Mutational analysis of a nanobody designed against a molybdopterin synthase sulfur carrier subunit

The target is the molybdopterin synthase sulfur carrier subunit from a Rhodospirillaceae bacterium.

Target sequence: MIKPKVRVVLANSLSRQYTGGKTDFEIEATRVRDILKALQGMFPGIREHLEEETAVSIDGMIYDDAYLQEVTASAEVFFIPKLDAG

Starting nanobody, numbered sequentially along the chain: QVQLQESGGGLVQAGGSLRLTCALSERNVIIYIMGWFRQPPGKEREFVASLSGRLGREHYTDSVKGRFTISRDNAENTLYLQMNSLKTEDTAVYYCAALIRYFYDPDGVDFYWGQGTQVTVSS

This is the structural model for those sequences.
């Protein structure tokens, strides 16, 4: 099955630290874990930071733990800072 | 710099209604996501509702579904949260948040928070 291409956007703190400033990506994925794998392959170390320090928005819905969440074609996926644990 | 300004909080009796407003100070931005979060007394901040900028998709946490409505005035870059049938467990500081890119800064994607507005629901 051909995986859909998903638009992925990283906040500036991630892009400055890991990607040399690139914020927008198009990644073939059916779940968030595919996105994490692809980003880790391009930017070593980014996956642990994404898993520990960020929440994921998929088309405006925000997940603190989105590893297995499905993504669809033309979805917009954002990695944003997690809410602080009190 | 972008600033988010919440208003509309206050004291209301259970069963009542409030409308929160969040005004965005900057016009030269693309808004990817706007949303509302809340921090109940002694608890961590939690998601309430969000609105995607491109498709206008609405999302709500289960406890407010059917009672709260998120909406946006695109002409004024203003986000609203209409809160109906309020319950004492809705008592919290409510925060507006937005994921924004500046038009002329291709690497300028950031997430911004407002200062919060207190909502208190008495029995």
């Amino acid at each position: 099955m051909i995986k859909p291409k998903v638009r992925v956007v990283l906040a500036n703190s991630l892009s400055r630290q890991y990607t040399g400033g690139k914020t927008d990506f198009e990644i073939e994925a059916t779940r968030v874990r595919d996105i994490l794998k692809a980003l880790q392959g391009m930017f070593p170390g980014i996956r642990e930071h994404l898993e520990e320090e960020t929440a994921v928005s998929i088309d405006g819905m925000i997940y603190d733990d989105a590893y297995l969440q499905e993504v669809t074609a033309s979805a917009e996926v954002f990695f944003i800072p997690k809410l602080d644990a009190g | 710099q972008v600033q988010l300004q919440e208003s509309g909080g206050g004291l209301v009796q259970a069963g009542g209604s409030l409308r929160l407003t969040c005004a965005l100070s900057e016009r030269n931005v693309i808004i990817y996501i706007m949303g509302w979060f809340r921090q109940p007394p002694g608890k961590e901040r939690e998601f309430v509702a969000s609105l995607s900028g491109r498709l206008g998709r609405e999302h709500y946490t289960d406890s407010v579904k059917g009672r709260f409505t998120i909406s946006r005035d695109n002409a004024e870059n203003t986000l609203y949260l209409q809160m109906n049938s309020l319950k004492t467990e809705d008592t919290a500081v409510y925060y507006c948040a937005a994921l924004i890119r500046y038009f002329y800064d291709p690497d300028g994607v950031d997430f911004y928070w407002g200062q919060g507005t207190q909502v208190t629901v008495s029995s």

No experimental measurements are used, and all structures and binding effects are computational predictions.

The first mutant changes the binder's isoleucine 33 to valine in CDR1, and leucine 99 to isoleucine, aspartate 105 to glutamine and aspartate 107 to histidine in CDR3. The starting design cannot be placed reliably on the target, so the old contacts are unknown. Predicted binding improves, and this mutant becomes the parent, the best design so far. Val33 rests against target Ile62, and Ile99 against target Phe78 and Ile80, while Gln105 grazes target Asn12 and His107 grazes target Thr23 and Asp24. Better hydrophobic fit and the removal of two negative charges may both contribute.

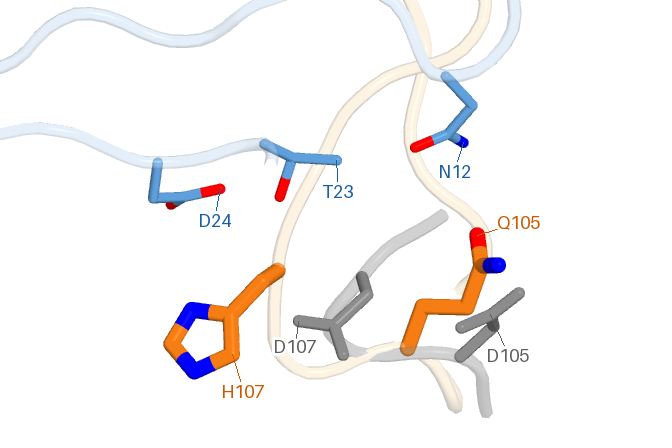
Aspartate 107 to histidine and aspartate 105 to glutamine near target Asn12, Thr23 and Asp24, with the old binder laid onto the new pose, old side chains gray, new ones orange and target residues blue. The close-ups each come from a single predicted structure, whose polar contacts are dashed; a bond that most other predictions lack is treated as absent in the text.

The second mutant changes serine 50 to isoleucine in CDR2, where the serine hydrogen bonds to the backbone of target Gly60. Modelled binding gets worse, and the complex loses its defined arrangement. Isoleucine is bulkier and has no hydroxyl, which suggests that this site needs a small polar side chain.

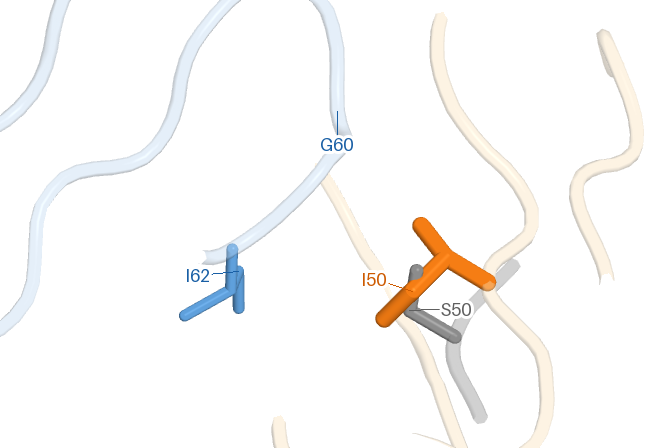
Serine 50 to isoleucine, beside target Gly60 and Ile62.

The next mutant combines serine 50 to glutamine with phenylalanine 111 to alanine in CDR3. Ser50 bonds to target Gly60, and Phe111 lies against target Ile80 and Pro81. With this pair, predicted binding weakens sharply and no reliable complex forms. Glutamine may be too long to reproduce the serine's bond, and alanine gives up most of a hydrophobic contact.

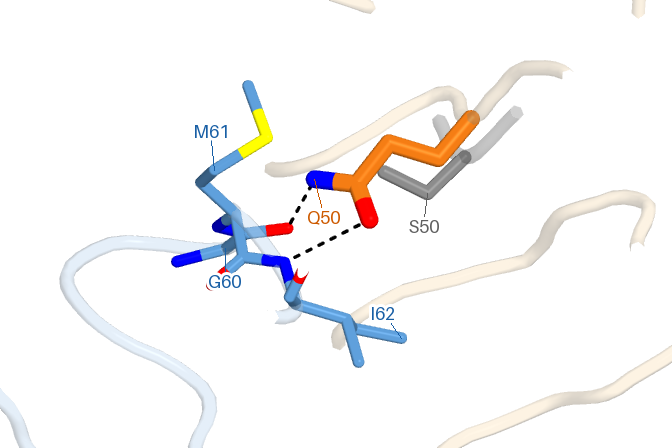
Serine 50 to glutamine, beside target Gly60, Met61 and Ile62.

Valine 33 to tryptophan is paired with arginine 101 to tyrosine in CDR3. Val33 touches target Ile62, while Arg101 sits near the like charge of target Arg7. The mutant is likely a far poorer binder than the parent, and its placement is uncertain. Tryptophan may overfill the valine's space, outweighing any relief of charge repulsion.

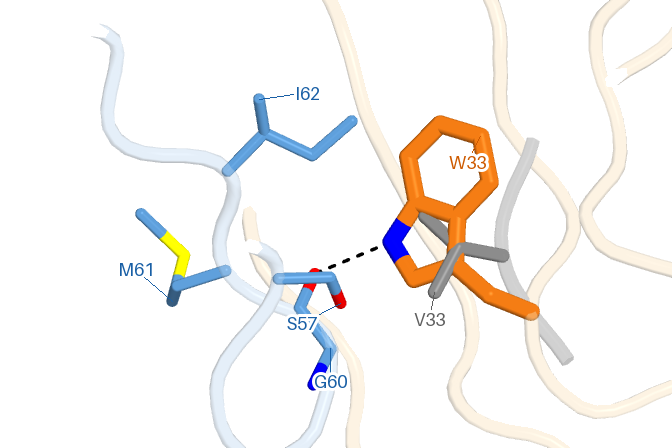
Valine 33 to tryptophan, near target Ser57, Gly60, Met61 and Ile62.

Another mutant carries serine 50 to asparagine, glycine 108 to alanine, aspartate 110 to arginine and phenylalanine 111 to valine. On the target, Ser50 bonds to Gly60, the Gly108 backbone to Asp24 and Asp110 to Asn12, while Phe111 covers Ile80 and Pro81. Computed binding falls far below the parent's, with no dependable binding mode. Three hydrogen-bonding sites and a hydrophobic contact change together, so the cause cannot be singled out.

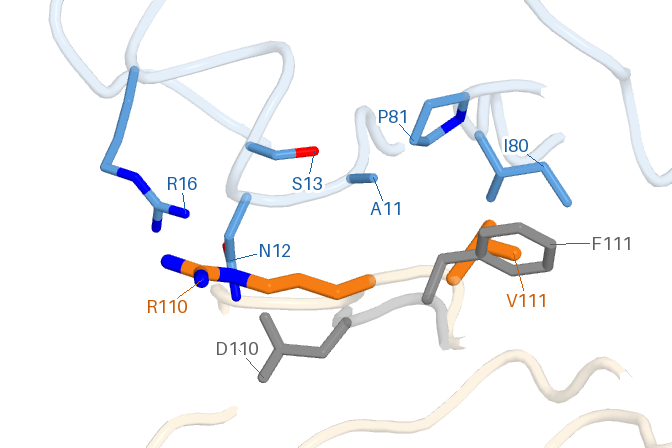
Phenylalanine 111 to valine and aspartate 110 to arginine near target Asn12, Ile80 and Pro81, with the mutant laid onto the parent's pose.

Arginine 54 to lysine and histidine 59 to tryptophan in CDR2 accompany valine 109 to glutamine and phenylalanine 111 to tryptophan. Arg54 has no lasting contact, His59 touches target Gly60 and Met61, and Phe111 touches target Ile80 and Pro81. Val109 lies against target Val9 and Phe78 and makes backbone hydrogen bonds with target Asn12. Predicted binding gets much worse, and the orientation becomes unclear. Two larger rings may crowd the interface, and glutamine brings a polar group to a hydrophobic patch.

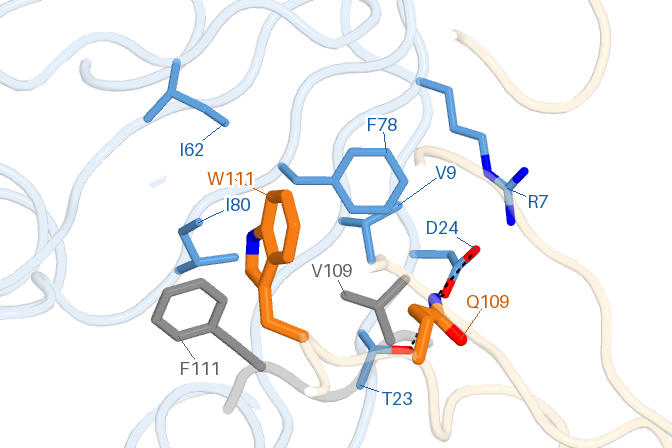
Valine 109 to glutamine and phenylalanine 111 to tryptophan, near target Val9, Phe78 and Ile80.

The following mutant changes isoleucine 99 to glutamate and arginine 101 to glycine. Ile99 contacts target Phe78 and Ile80, and Arg101 neighbors target Arg7. With these mutations, modelled binding weakens greatly and no settled complex emerges. Burying a carboxylate against hydrophobic residues is probably costly, and glycine may also loosen CDR3.

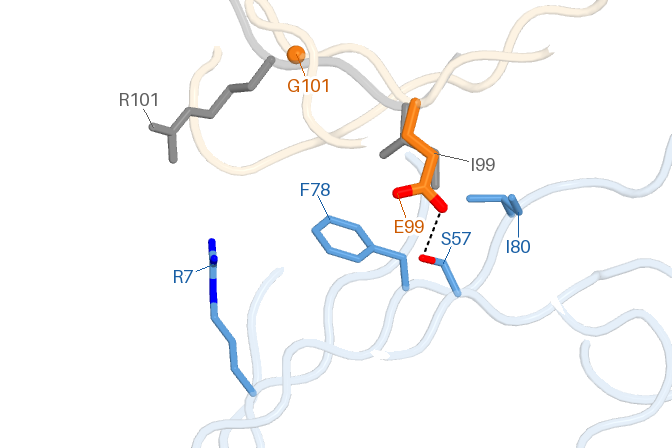
Isoleucine 99 to glutamate and arginine 101 to glycine, near target Arg7, Phe78 and Ile80.

Tyrosine 32 to asparagine in CDR1 is tested with serine 50 to asparagine, valine 109 to alanine and aspartate 110 to tyrosine. Tyr32 and Val109 both touch target Phe78, Val109 and Asp110 bond to target Asn12, and Ser50 bonds to target Gly60. This is likely a much poorer binder, with no trustworthy placement. Reduced cover over target Phe78 and disturbed hydrogen bonds are both plausible causes.

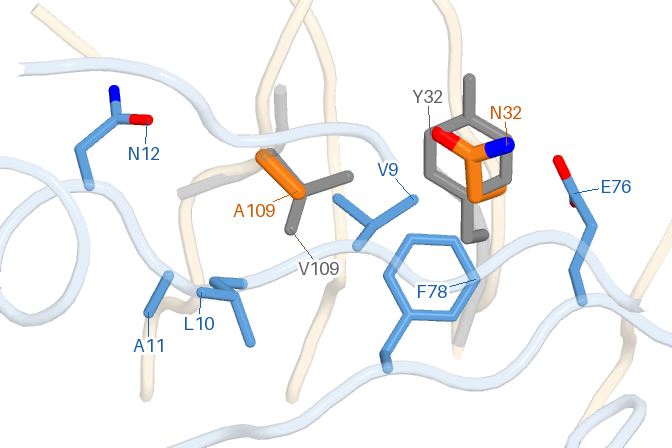
Valine 109 to alanine and tyrosine 32 to asparagine, near target Val9, Asn12 and Phe78.

Tyrosine 32 to phenylalanine, tested alone, removes the hydroxyl from a ring that rests against target Phe78. Predicted binding improves, and the mutant becomes the parent. Phe32 keeps the same contact, so the contacts do not explain the gain, although a fully nonpolar ring may be easier to bury here.

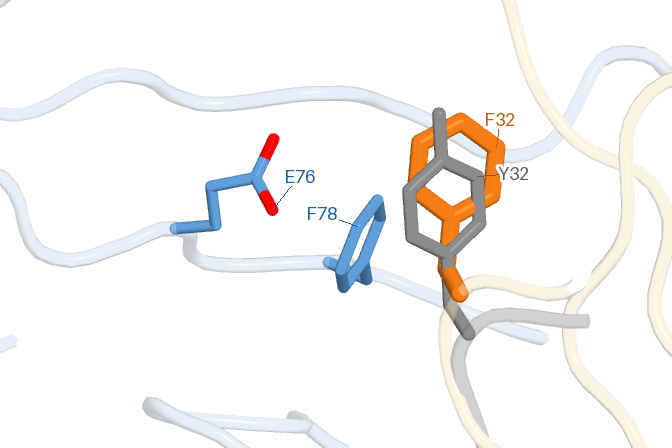
Tyrosine 32 to phenylalanine, beside target Glu76 and Phe78.

The next mutant carries valine 33 to isoleucine, serine 50 to glycine and phenylalanine 111 to serine. In the new parent, Val33 touches target Gly60, Ser50 bonds to the same residue, and Phe111 touches target Ile80. Computed binding gets far worse, and the nanobody has no well-defined position. Glycine is small but cannot supply the serine's hydrogen bond, and serine at 111 offers little hydrophobic surface.

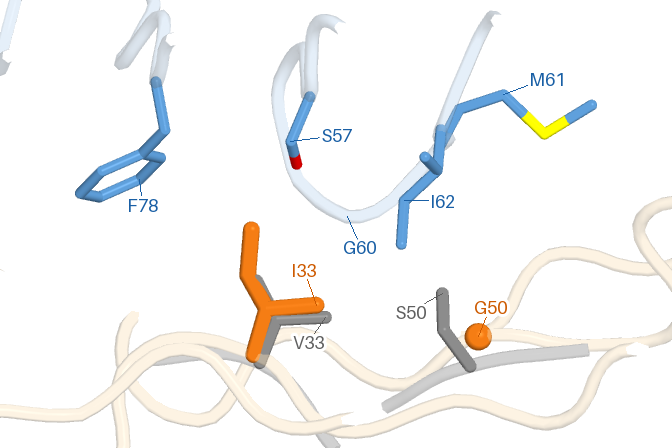
Valine 33 to isoleucine and serine 50 to glycine, near target Gly60, Ile62 and Phe78.

Phenylalanine 32 to tyrosine is combined with valine 109 to proline. Both old residues touch target Phe78, and Val109 also meets target Val9 and bonds through its backbone to target Asn12. With this pair, predicted binding weakens. The hydrophobic contacts persist, but Pro109 keeps only one of the two bonds to Asn12, consistent with its missing amide hydrogen. Binder Gly108 loses its bonds to target Thr23 and Asp24, while binder His107 meets target Asn12 and binder Arg101 no longer lies near target Arg7. The loop appears to shift, and the restored tyrosine probably adds to the cost.

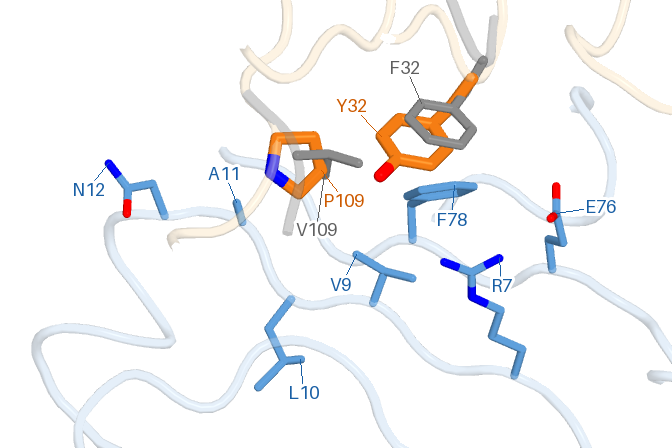
Valine 109 to proline and phenylalanine 32 to tyrosine, near target Val9, Asn12 and Phe78.

Leucine 55 to arginine alters a CDR2 residue with no consistent target contact. The mutant is likely on par with the parent, which is retained. Arg55 also finds no regular partner, so its charge appears to go unused in this parent.

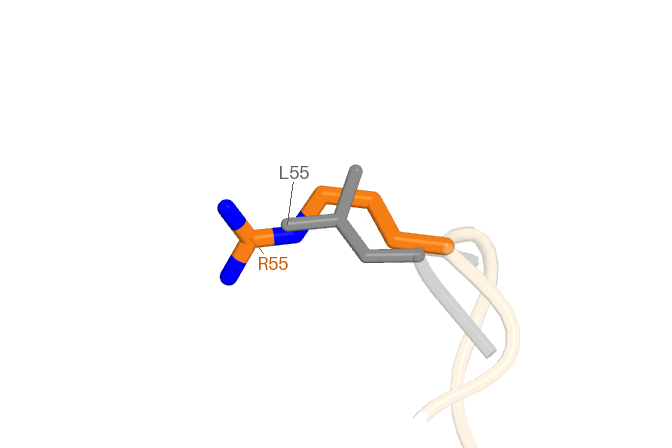
Leucine 55 to arginine, with no target residue close enough to be drawn.

Phenylalanine 111 to histidine replaces the ring that covers target Ile80. Modelled binding is weaker than the parent's. His111 still reaches Ile80 and also touches target Pro81, but its smaller, more polar ring probably suits this hydrophobic surface less well.

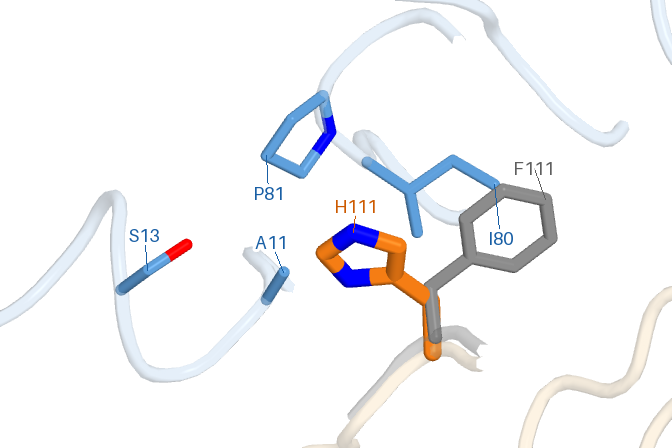
Phenylalanine 111 to histidine, near target Ile80 and Pro81.

A further mutant carries phenylalanine 32 to tryptophan, serine 50 to glycine, serine 52 to threonine and glycine 108 to lysine. On the target, Phe32 touches Phe78, Ser50 and Ser52 bond to the backbones of Gly60 and Asp59, and the Gly108 backbone bonds to Thr23 and Asp24. Predicted binding gets much worse, leaving no credible complex. The Ser50 hydroxyl is lost again, and the added bulk at 32 and 108 may not fit.

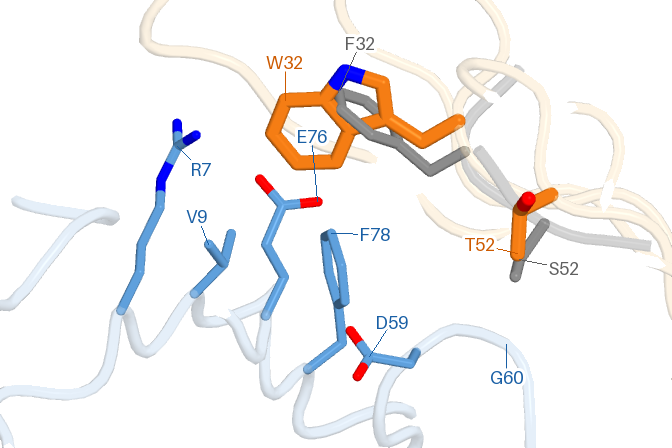
Phenylalanine 32 to tryptophan and serine 52 to threonine, near target Asp59, Gly60 and Phe78.

Histidine 59 to glutamine is joined by isoleucine 99 to methionine, arginine 101 to glutamate and aspartate 110 to threonine. Binder His59 bonds to the backbone of target Asp59 and touches target Gly60 and Met61. Ile99 meets target Phe78 and Ile80, and Asp110 bonds to target Asn12. Arg101, still near target Arg7, forms a salt bridge with target Asp24 in this parent. With these changes, computed binding weakens severely and the pose is unresolved. Reversing the charge at 101 may trade one repulsion for another, though any of the four could contribute.

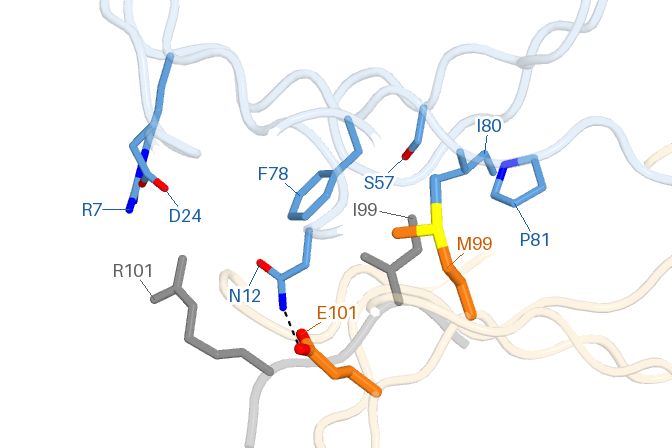
Isoleucine 99 to methionine and arginine 101 to glutamate, near target Arg7, Asp24, Phe78 and Ile80.

The next mutant changes phenylalanine 32 to leucine, serine 50 to glutamate and histidine 107 to tyrosine. The old residues engage target Phe78, Gly60 and Asp24, respectively. It is likely a far poorer binder and cannot be positioned with confidence. Glutamate cannot ordinarily donate a hydrogen bond to a backbone carbonyl, and leucine gives up the aromatic pairing with Phe78.

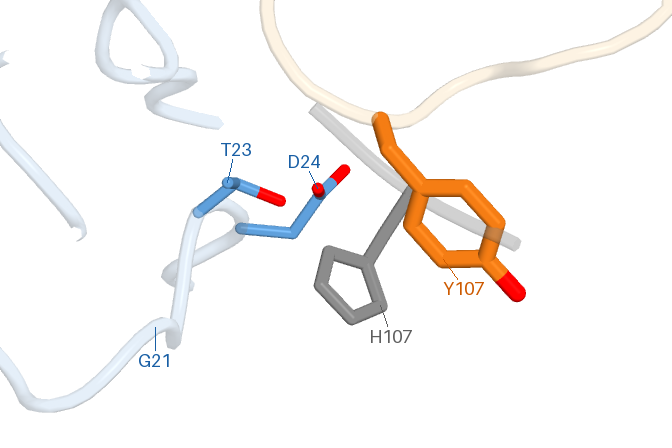
Histidine 107 to tyrosine, near target Gly21, Thr23 and Asp24.

Serine 50 to tryptophan and serine 52 to valine replace the residues that bond to the backbones of target Gly60 and Asp59. Predicted binding drops far below the parent's, and no clear binding mode remains. Both hydroxyls disappear, and tryptophan is probably too large for a site where even isoleucine fares poorly.

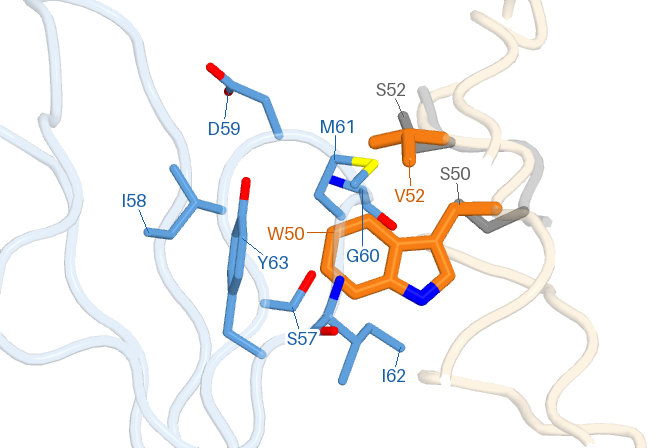
Serine 50 to tryptophan and serine 52 to valine near target Asp59, Gly60 and Met61, with the mutant laid onto the parent's pose.

Serine 52 to glutamine is combined with isoleucine 100 to valine and phenylalanine 103 to leucine. Ser52 bonds to the backbone of target Asp59, whereas the two CDR3 residues make no persistent contact. Modelled binding gets much better, and this mutant becomes the parent. Gln52 lies against target Asp59 and Gly60, while Val100 and Leu103 stay clear of the target. Two salt bridges appear, from binder Arg54 to target Glu76 and from binder Arg57 to target Asp59. CDR2 may now sit better against these acidic residues, although indirect effects of the CDR3 mutations cannot be excluded.

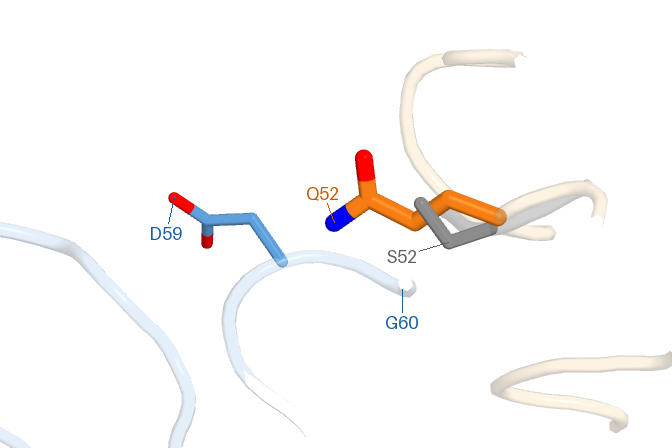
Serine 52 to glutamine, beside target Asp59 and Gly60.

Arginine 54 to threonine is paired with leucine 55 to arginine. Arg54 forms the salt bridge with target Glu76, and Leu55 has no regular partner. With this pair, predicted binding improves, and the mutant becomes the parent. Thr54 hydrogen bonds to Glu76, while Arg55 forms a salt bridge with target Asp59 and bonds to the backbone of target Ser74. Binder Phe32 also gains contact with target Glu76, and binder Val109 with target Ala11. Because Arg55 alone was neutral in an earlier parent, its new role may depend on Thr54 or the preceding mutations.

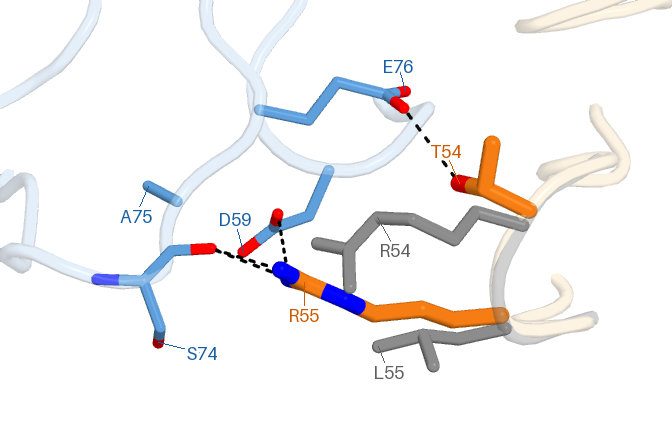
Arginine 54 to threonine and leucine 55 to arginine, near target Asp59, Ser74 and Glu76.

This mutant is the best design overall, with a confidently modelled interface and far better predicted binding than the start. It carries Phe32, Val33, Gln52, Thr54, Arg55, Ile99, Val100, Leu103, Gln105 and His107.

Final sequence: QVQLQESGGGLVQAGGSLRLTCALSERNVIIFVMGWFRQPPGKEREFVASLQGTRGREHYTDSVKGRFTISRDNAENTLYLQMNSLKTEDTAVYYCAAIVRYLYQPHGVDFYWGQGTQVTVSS

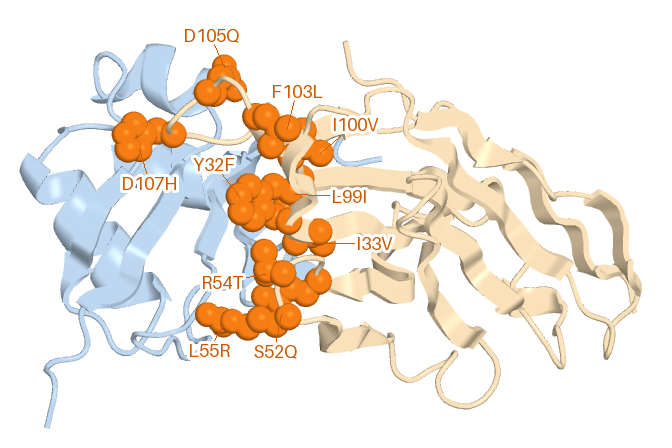
The final complex, with the target pale blue, the binder pale orange and side chains that differ from the start as orange spheres.

The predictions favor hydrophobic cover over target Val9, Phe78 and Ile80, supplied by binder Phe32, Ile99, Val109 and Phe111. Single mutations support phenylalanine over tyrosine at 32 and over histidine at 111. In CDR3, Gly108, Val109 and Asp110 provide hydrogen bonds to target Thr23, Asp24 and Asn12. The unmutated framework adds Phe37, Phe47 and Trp113 against target Ile62, Met61 and Leu83, and Arg45 pairs with target Asp64.

Around target Gly60, the predictions favor a compact Val33, the small hydroxyl of Ser50 and the ring of His59. Acidic target Asp59 and Glu76 are best met by positive charges and hydrogen-bond donors, here Arg55, Arg57, Gln52 and Thr54. They disfavor every tested replacement of Ser50, polar or charged residues on the hydrophobic patch, tryptophan at close contacts and proline at 109, although most of these cautions rest on mutants with several changes.